A phenylalanine sat on a helix of the target, a bacterial YCII-related domain-containing protein, with its ring against the binder, a 124-residue nanobody. Every gain, loss and tie described here is a computational estimate, as is every structure, and none was measured.

Target sequence: MAVNRKPTTVAASGLTKDEDVKEYVCLLTPVRETFLDDATDEENRIVEEHFRYLEDLLAKGRLILAGRCLDGPPGIVVFEAESADAAEGIMNNDPAVKAGIFRAEVHPYRVALLRSG

Starting nanobody: QVQLVESGGGLVQPGGSLRLSCAASGFTIDDYSMAWFRQAPGKEREGVSWLNGVFGLKTYVDSVKDRFTISRHNANNTVYLQMNMLKPEDTAIYYCAAGNPPGLSRGADAFDYWGQGTQVTVSS

Folding the sequences together gives this model.
Amino acid sequence: MAVNRKPTTVAASGLTKDEDVKEYVCLLTPVRETFLDDATDEENRIVEEHFRYLEDLLAKGRLILAGRCLDGPPGIVVFEAESADAAEGIMNNDPAVKAGIFRAEVHPYRVALLRSG
Amino acid sequence: QVQLVESGGGLVQPGGSLRLSCAASGFTIDDYSMAWFRQAPGKEREGVSWLNGVFGLKTYVDSVKDRFTISRHNANNTVYLQMNMLKPEDTAIYYCAAGNPPGLSRGADAFDYWGQGTQVTVSS
């Protein structure tokens, strides 16, 4: 019965487990080690564009949350997308990612608990 | 009540250093964008350095780059401005400012709370 633990893709319906993933997390890390300490005016402007990009995702109902660790490392962006490829596309279009200011690491994700509000 | 109190100003010769302190009470500085502004006689108040509350990003006006460093010390709820290689052009009253909610704007109108200022005079 071990073969039955992994369901077969139903070709007629087109539904697959991978196509059912709708939630993703992106870890955003500055590429430059000292970025937070010595950002240029241009880098600051691009980070402002990045913030606006996420505000737009929030307005469209795609963003679940965004934040950052206060002790340094990554920013966290939790959002919905139609597929892994679409999720990568959404983060690759982020102005700070496009400009090489942030490195993006995207993963399939499950929001298990979320405070109502 | 929200209060910002600056200290550490004074008279210094060109090339000297000063460290300004901005002690905050009534709020936690981590939740706010913090900034230093200055106003020289006969001039408009101008931004000097910012600590962005959203990203923790430090920025500086070009004229003080590589000479001034903004920092924070969360345990005593204080923001600092280390000023090195001071020039006569740095002579001004220096103001600490805080903005809530944290914003990306660096203009004075983005900041709701202001200290009373501390005088820095750079003179030979």

Residues are numbered sequentially along each chain, with no antibody scheme applied. That phenylalanine was the target's F51, and the binder's V54 and F55, both in CDR2, rested against it. F55 also touched the target's V47 and H50, while the binder's L57 lay against F35, L36, A39 and N44. The binder's V54 and K58 formed backbone hydrogen bonds with the target's R68 and L36, respectively. From CDR3, L104 met the target's E48, and R106 formed a salt bridge with D41.

Each mutant carried one or two swaps and was compared with the template, meaning the best design up to that point.

With L57V in the binder's CDR2, predicted binding deteriorated sharply relative to the template. Leucine had covered the target's F35, L36, A39 and N44, but the valine mutant could not be placed with confidence. Valine is a carbon shorter and branches next to the backbone, so it probably lacked the reach to fill this largely nonpolar patch.

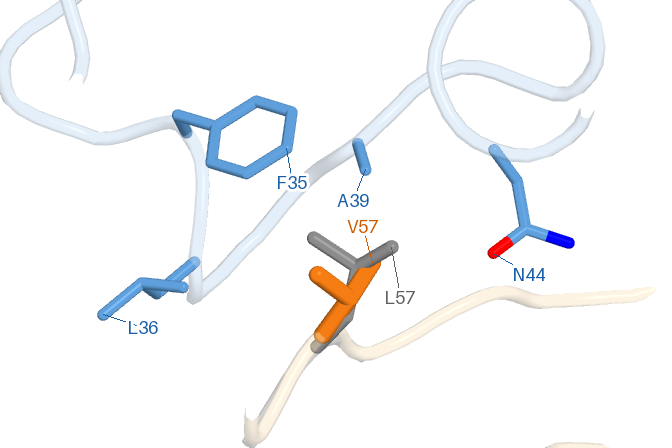
L57V beside the target's F35, L36, A39 and N44, with the old side chain gray, the new one orange and target residues blue. Each close-up shows one of several predicted models, with close polar atoms joined by dashes; the description keeps to bonds found in a majority of the models.

Judged against the template, G56Y in CDR2 conferred essentially no change in predicted binding. Glycine had only grazed the target's L36 and R68, whereas tyrosine leaned on L70. The backbone hydrogen bond to R68 also passed from the binder's V54 to F55. There was evidently room for a ring, though no net benefit, and the swap was not kept.

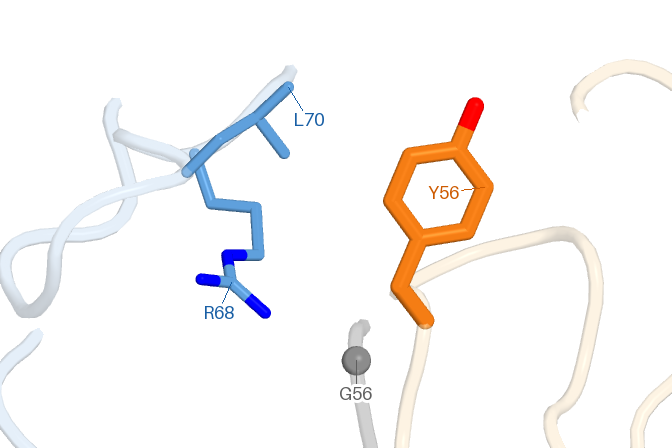
G56Y with the target's R68 and L70.

The complex bearing G53S, also in CDR2, was predicted to be tighter than the template's. Glycine had made only marginal contact with the target's R68, while the serine mutant formed a backbone hydrogen bond to it. Elsewhere, the binder's R106 settled against the target's N44. Serine allows fewer backbone conformations than glycine and may have steadied the loop. This mutant became the template.

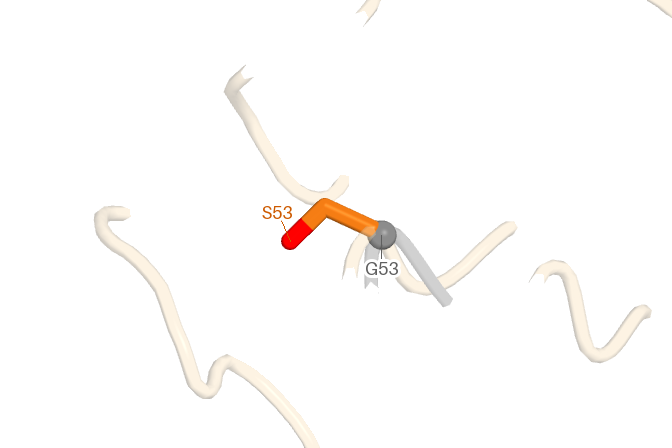
G53S, with no target residue near enough to be drawn.

In short, R106Y in CDR3 was much worse for predicted binding. Arginine had paired with the target's D41 and lain against N44, and without it no reliable pose emerged. Tyrosine carries no positive charge, so loss of the salt bridge was a plausible cause, especially on a surface this acidic. The template kept R106.

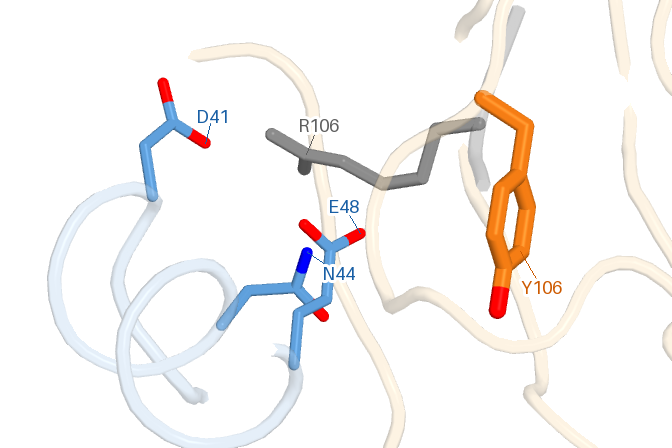
R106Y, with the mutant laid onto the earlier design's pose, near the target's D41, N44 and E48.

For S53N, the computed verdict was roughly neutral. Asparagine preserved the backbone hydrogen bond that serine had made to the target's R68, although the binder's R106 lost touch with N44. A bond that uses the main chain can survive a change of side chain, which may explain why these two small polar residues performed alike. The template stayed as it was.

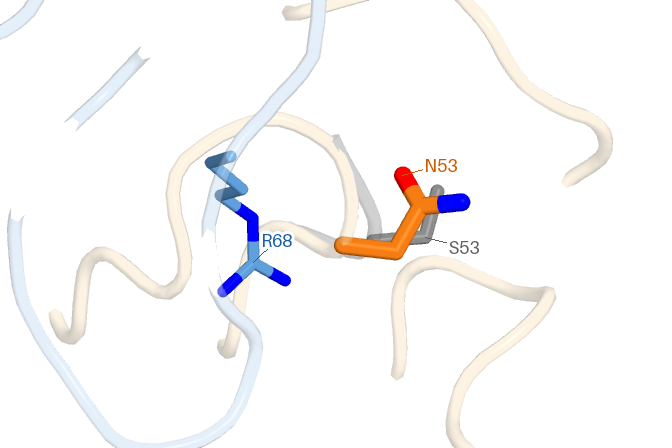
S53N next to the target's R68.

Given L104F in CDR3, the binder was predicted to bind the target more readily. Leucine had been touching the target's V47 and E48. Phenylalanine kept both, extended to F51 and added a backbone hydrogen bond to N44. The binder's D62 also no longer sat close to the like-charged D41 of the target, while R106 gave up its contact with N44. The broader ring probably covered the helix face more fully, and the swap joined S53 in the template.

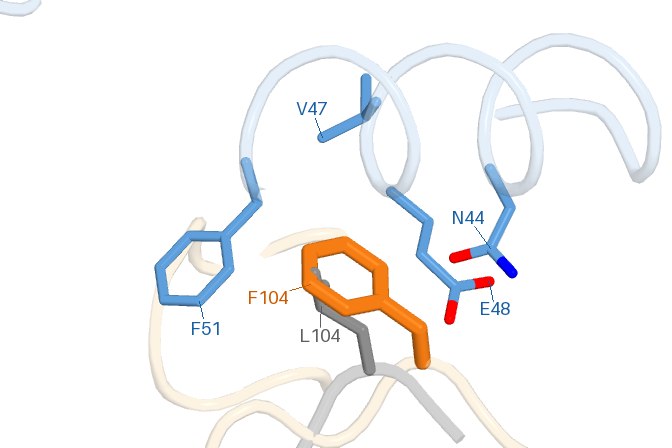
L104F against the target's N44, V47, E48 and F51.

Under T59V in CDR2, predicted binding declined relative to the template. Threonine had rested on the target's A39, and valine met N44 instead. The two side chains are almost the same shape, with a methyl replacing a hydroxyl, so polarity may have mattered here. The contacts alone did not explain the loss, and T59 was retained.

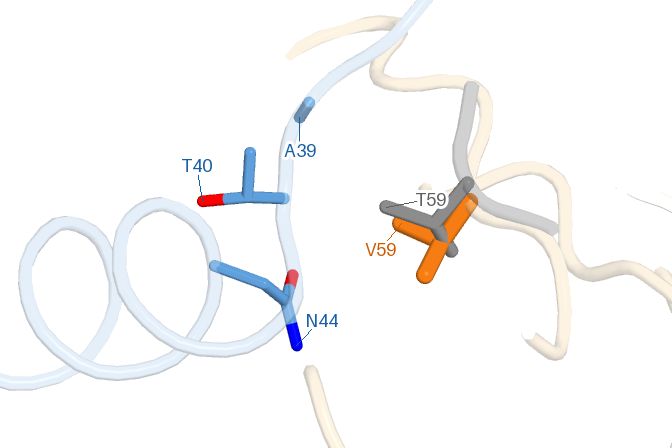
T59V near the target's A39, T40 and N44.

Measured by prediction against the template, V54G in CDR2 conferred greatly diminished binding. Valine had pressed on the target's F51 and made a backbone hydrogen bond to R68, whereas the glycine mutant had no dependable placement. Removing the side chain presumably both uncovered F51 and loosened the loop. The swap was dropped.

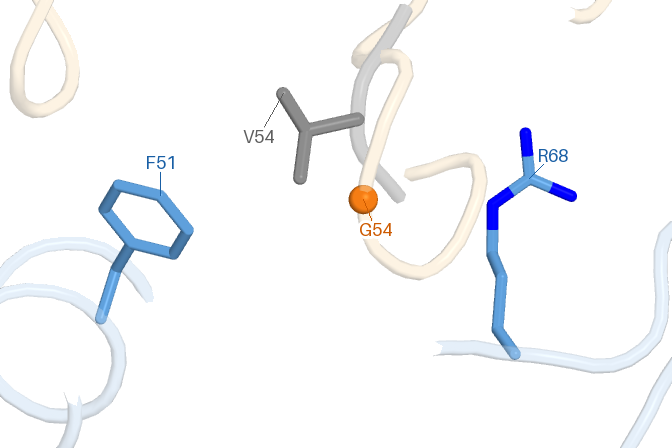
V54G with the target's F51 and R68.

The complex carrying S53N and L57F together was expected to be tighter than the template's. In this template, S53 only brushed the target's R68, and asparagine restored the backbone hydrogen bond. At binder position 57, leucine had covered the target's F35, L36 and A39, and phenylalanine added N44 and V47. The wider coverage was an appealing explanation, since S53N had been neutral alone. That test had used an earlier template, however, and L57F was never tried by itself, so the credit belonged to the pair. Both swaps were carried forward.

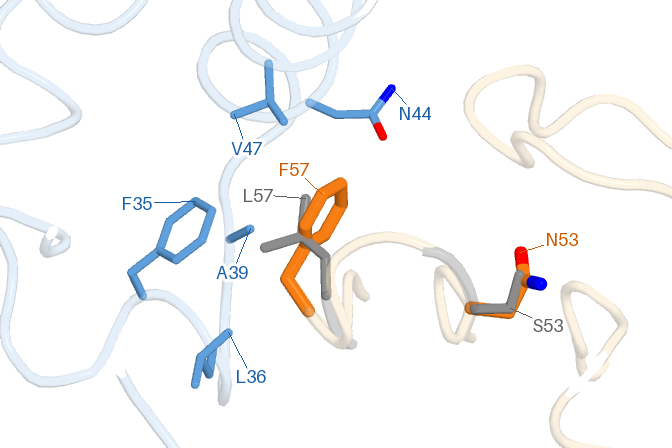
L57F and S53N, shown with the target's F35, L36, A39, N44 and V47.

Summed up briefly, F55D in CDR2 was far worse in the model. Phenylalanine had lain across the target's V47, H50 and F51, with a backbone hydrogen bond to R68. With aspartate, the binder's position became uncertain. A short, charged side chain is costly to strip of water and probably could not stand in for a ring on this surface, even with R68 nearby. F55 stayed.

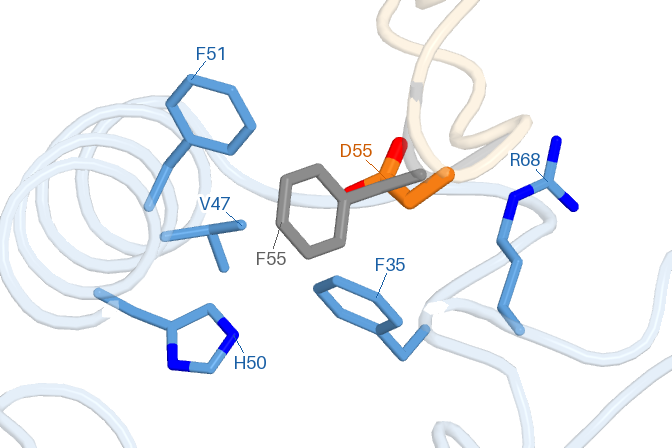
F55D, with the mutant superposed on the earlier design's pose, among the target's F35, V47, H50, F51 and R68.

On F57D, the computed verdict was a heavy loss. The ring had spanned the target's F35, L36, A39, N44 and V47, and the aspartate mutant yielded no trustworthy pose. The swap likely removed nonpolar bulk while bringing a negative charge to a greasy patch flanked by acidic residues. It was not adopted.

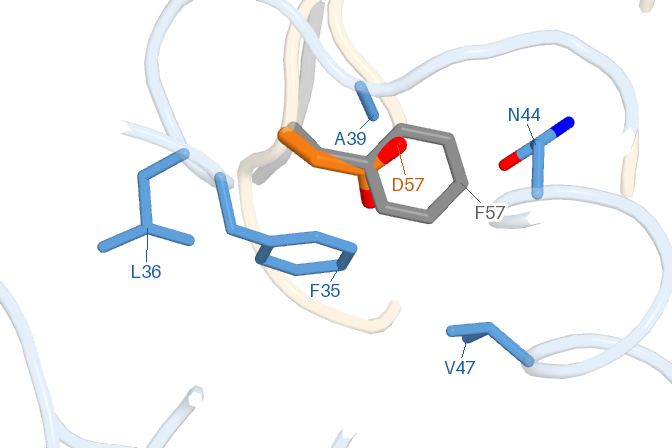
F57D amid the target's F35, L36, A39, N44 and V47.

With F104R, the binder was predicted to bind much less readily. Phenylalanine had contacted the target's V47, E48 and F51 and made a backbone hydrogen bond to N44. Arginine merely skimmed E48 and R52. It might have been expected to pair with the glutamate, but no salt bridge appeared, suggesting that nonpolar coverage mattered more here than charge. The template kept F104.

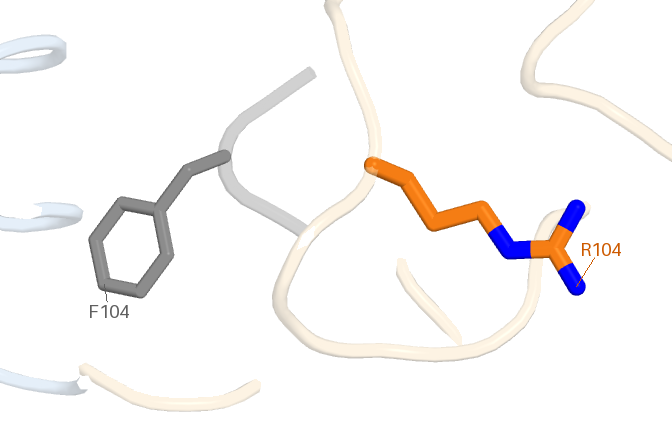
F104R, with the old binder laid onto the new pose and no target residue close enough to be drawn.

After V54I and T59Y were made together in CDR2, predicted binding fell steeply. Isoleucine kept valine's contact with the target's F51 and its backbone hydrogen bond to R68. Tyrosine kept threonine's contact with A39 and added N44. The contacts therefore offered no explanation. Both residues were larger than those they replaced, so crowding was possible, but neither could be blamed individually and neither was kept.

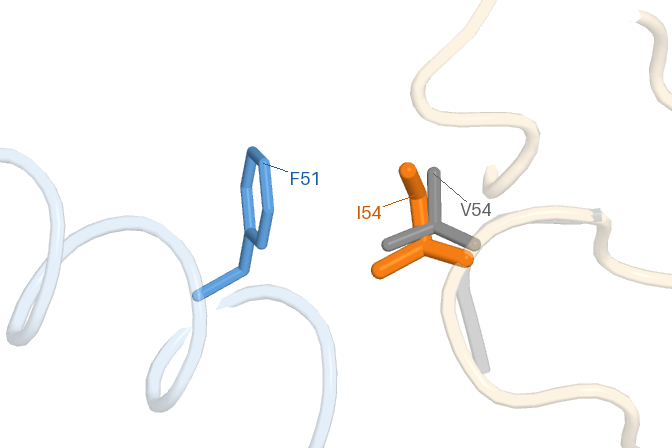
V54I against the target's F51.

Set against the template, F57V conferred far weaker predicted binding. Phenylalanine had reached the target's F35, L36, A39, N44 and V47, but valine reached only F35. The binder's T59 picked up a contact with N44, while F104 lost its backbone hydrogen bond to that residue. As with L57V, being hydrophobic was apparently not enough without sufficient size. F57 remained.

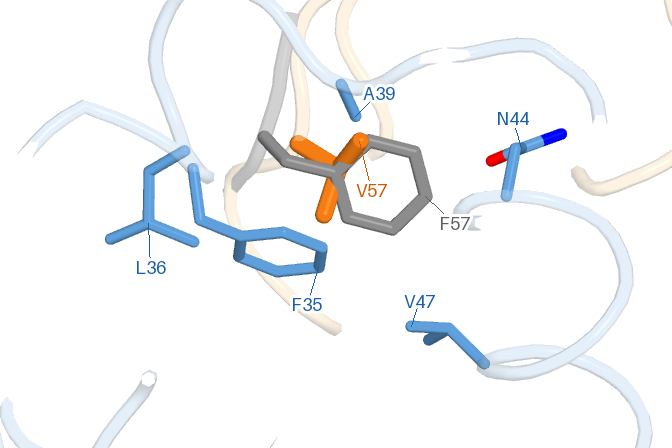
F57V beside the target's F35, L36, A39, N44 and V47.

The complex bearing P102S and F104N, both in CDR3, was predicted to be much looser than the template's. The binder's P102 had rested on the target's F51, and serine made no lasting contact. Asparagine barely reached E48, giving up phenylalanine's hold on V47 and F51 and its backbone hydrogen bond to N44. Two polar residues probably left the helix face poorly covered, although their separate effects were unknown. The pair was discarded.

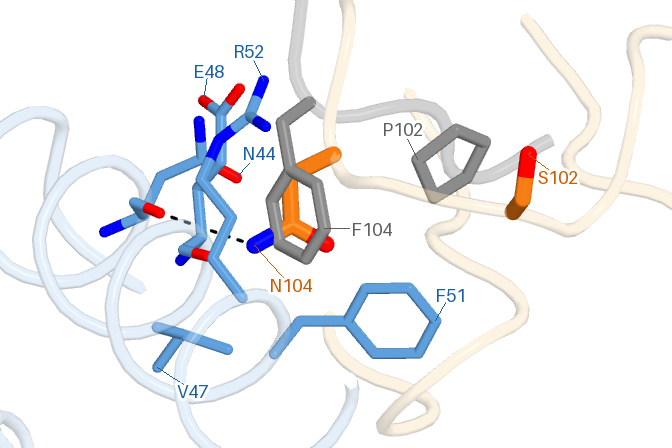
F104N and P102S, shown with the target's N44, V47, E48, F51 and R52.

The best design overall came from the S53N and L57F mutant, and differed from the start by G53N, L57F and L104F. Its predicted binding was far better than the starting nanobody's, and its interface was modelled with confidence.

Final nanobody: QVQLVESGGGLVQPGGSLRLSCAASGFTIDDYSMAWFRQAPGKEREGVSWLNNVFGFKTYVDSVKDRFTISRHNANNTVYLQMNMLKPEDTAIYYCAAGNPPGFSRGADAFDYWGQGTQVTVSS

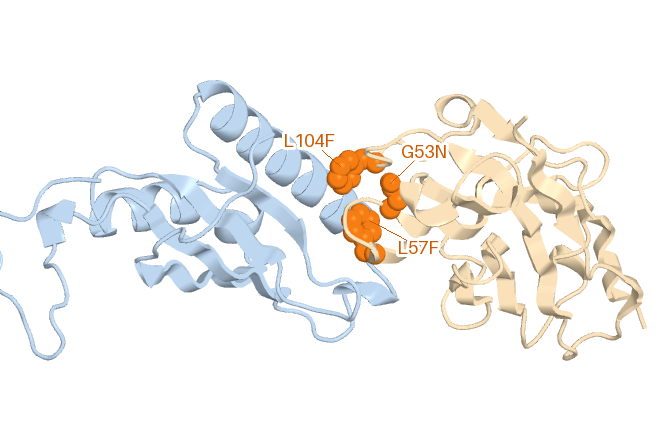
The whole final complex, with the target pale blue, the binder pale orange and the side chains that differ from the start as orange spheres.

For this target, the predictions favored large nonpolar side chains over two adjoining patches. Phenylalanines at binder positions 55 and 104, together with V54 and P102, covered the helix face around the target's V47 and F51. A third phenylalanine, at binder position 57, extended from the target's F35, L36 and A39 to N44 and V47. Leucine served at 57 and 104, but the best design had rings at both.

Around this core, the predictions favored backbone hydrogen bonds from binder residues 53 to 55 to the target's R68, with serine or asparagine at 53. They also favored keeping T59, and R106 opposite the target's D41. The binder's K58 made backbone bonds to the target's L36 and A39 but was never varied, and position 56 accepted tyrosine without benefit.

The changes they disfavored were charged residues at binder positions 55, 57 and 104, valine at 57 or 59, glycine at 54 and tyrosine at 106. Combining V54I with T59Y, or P102S with F104N, was also predicted to weaken binding greatly.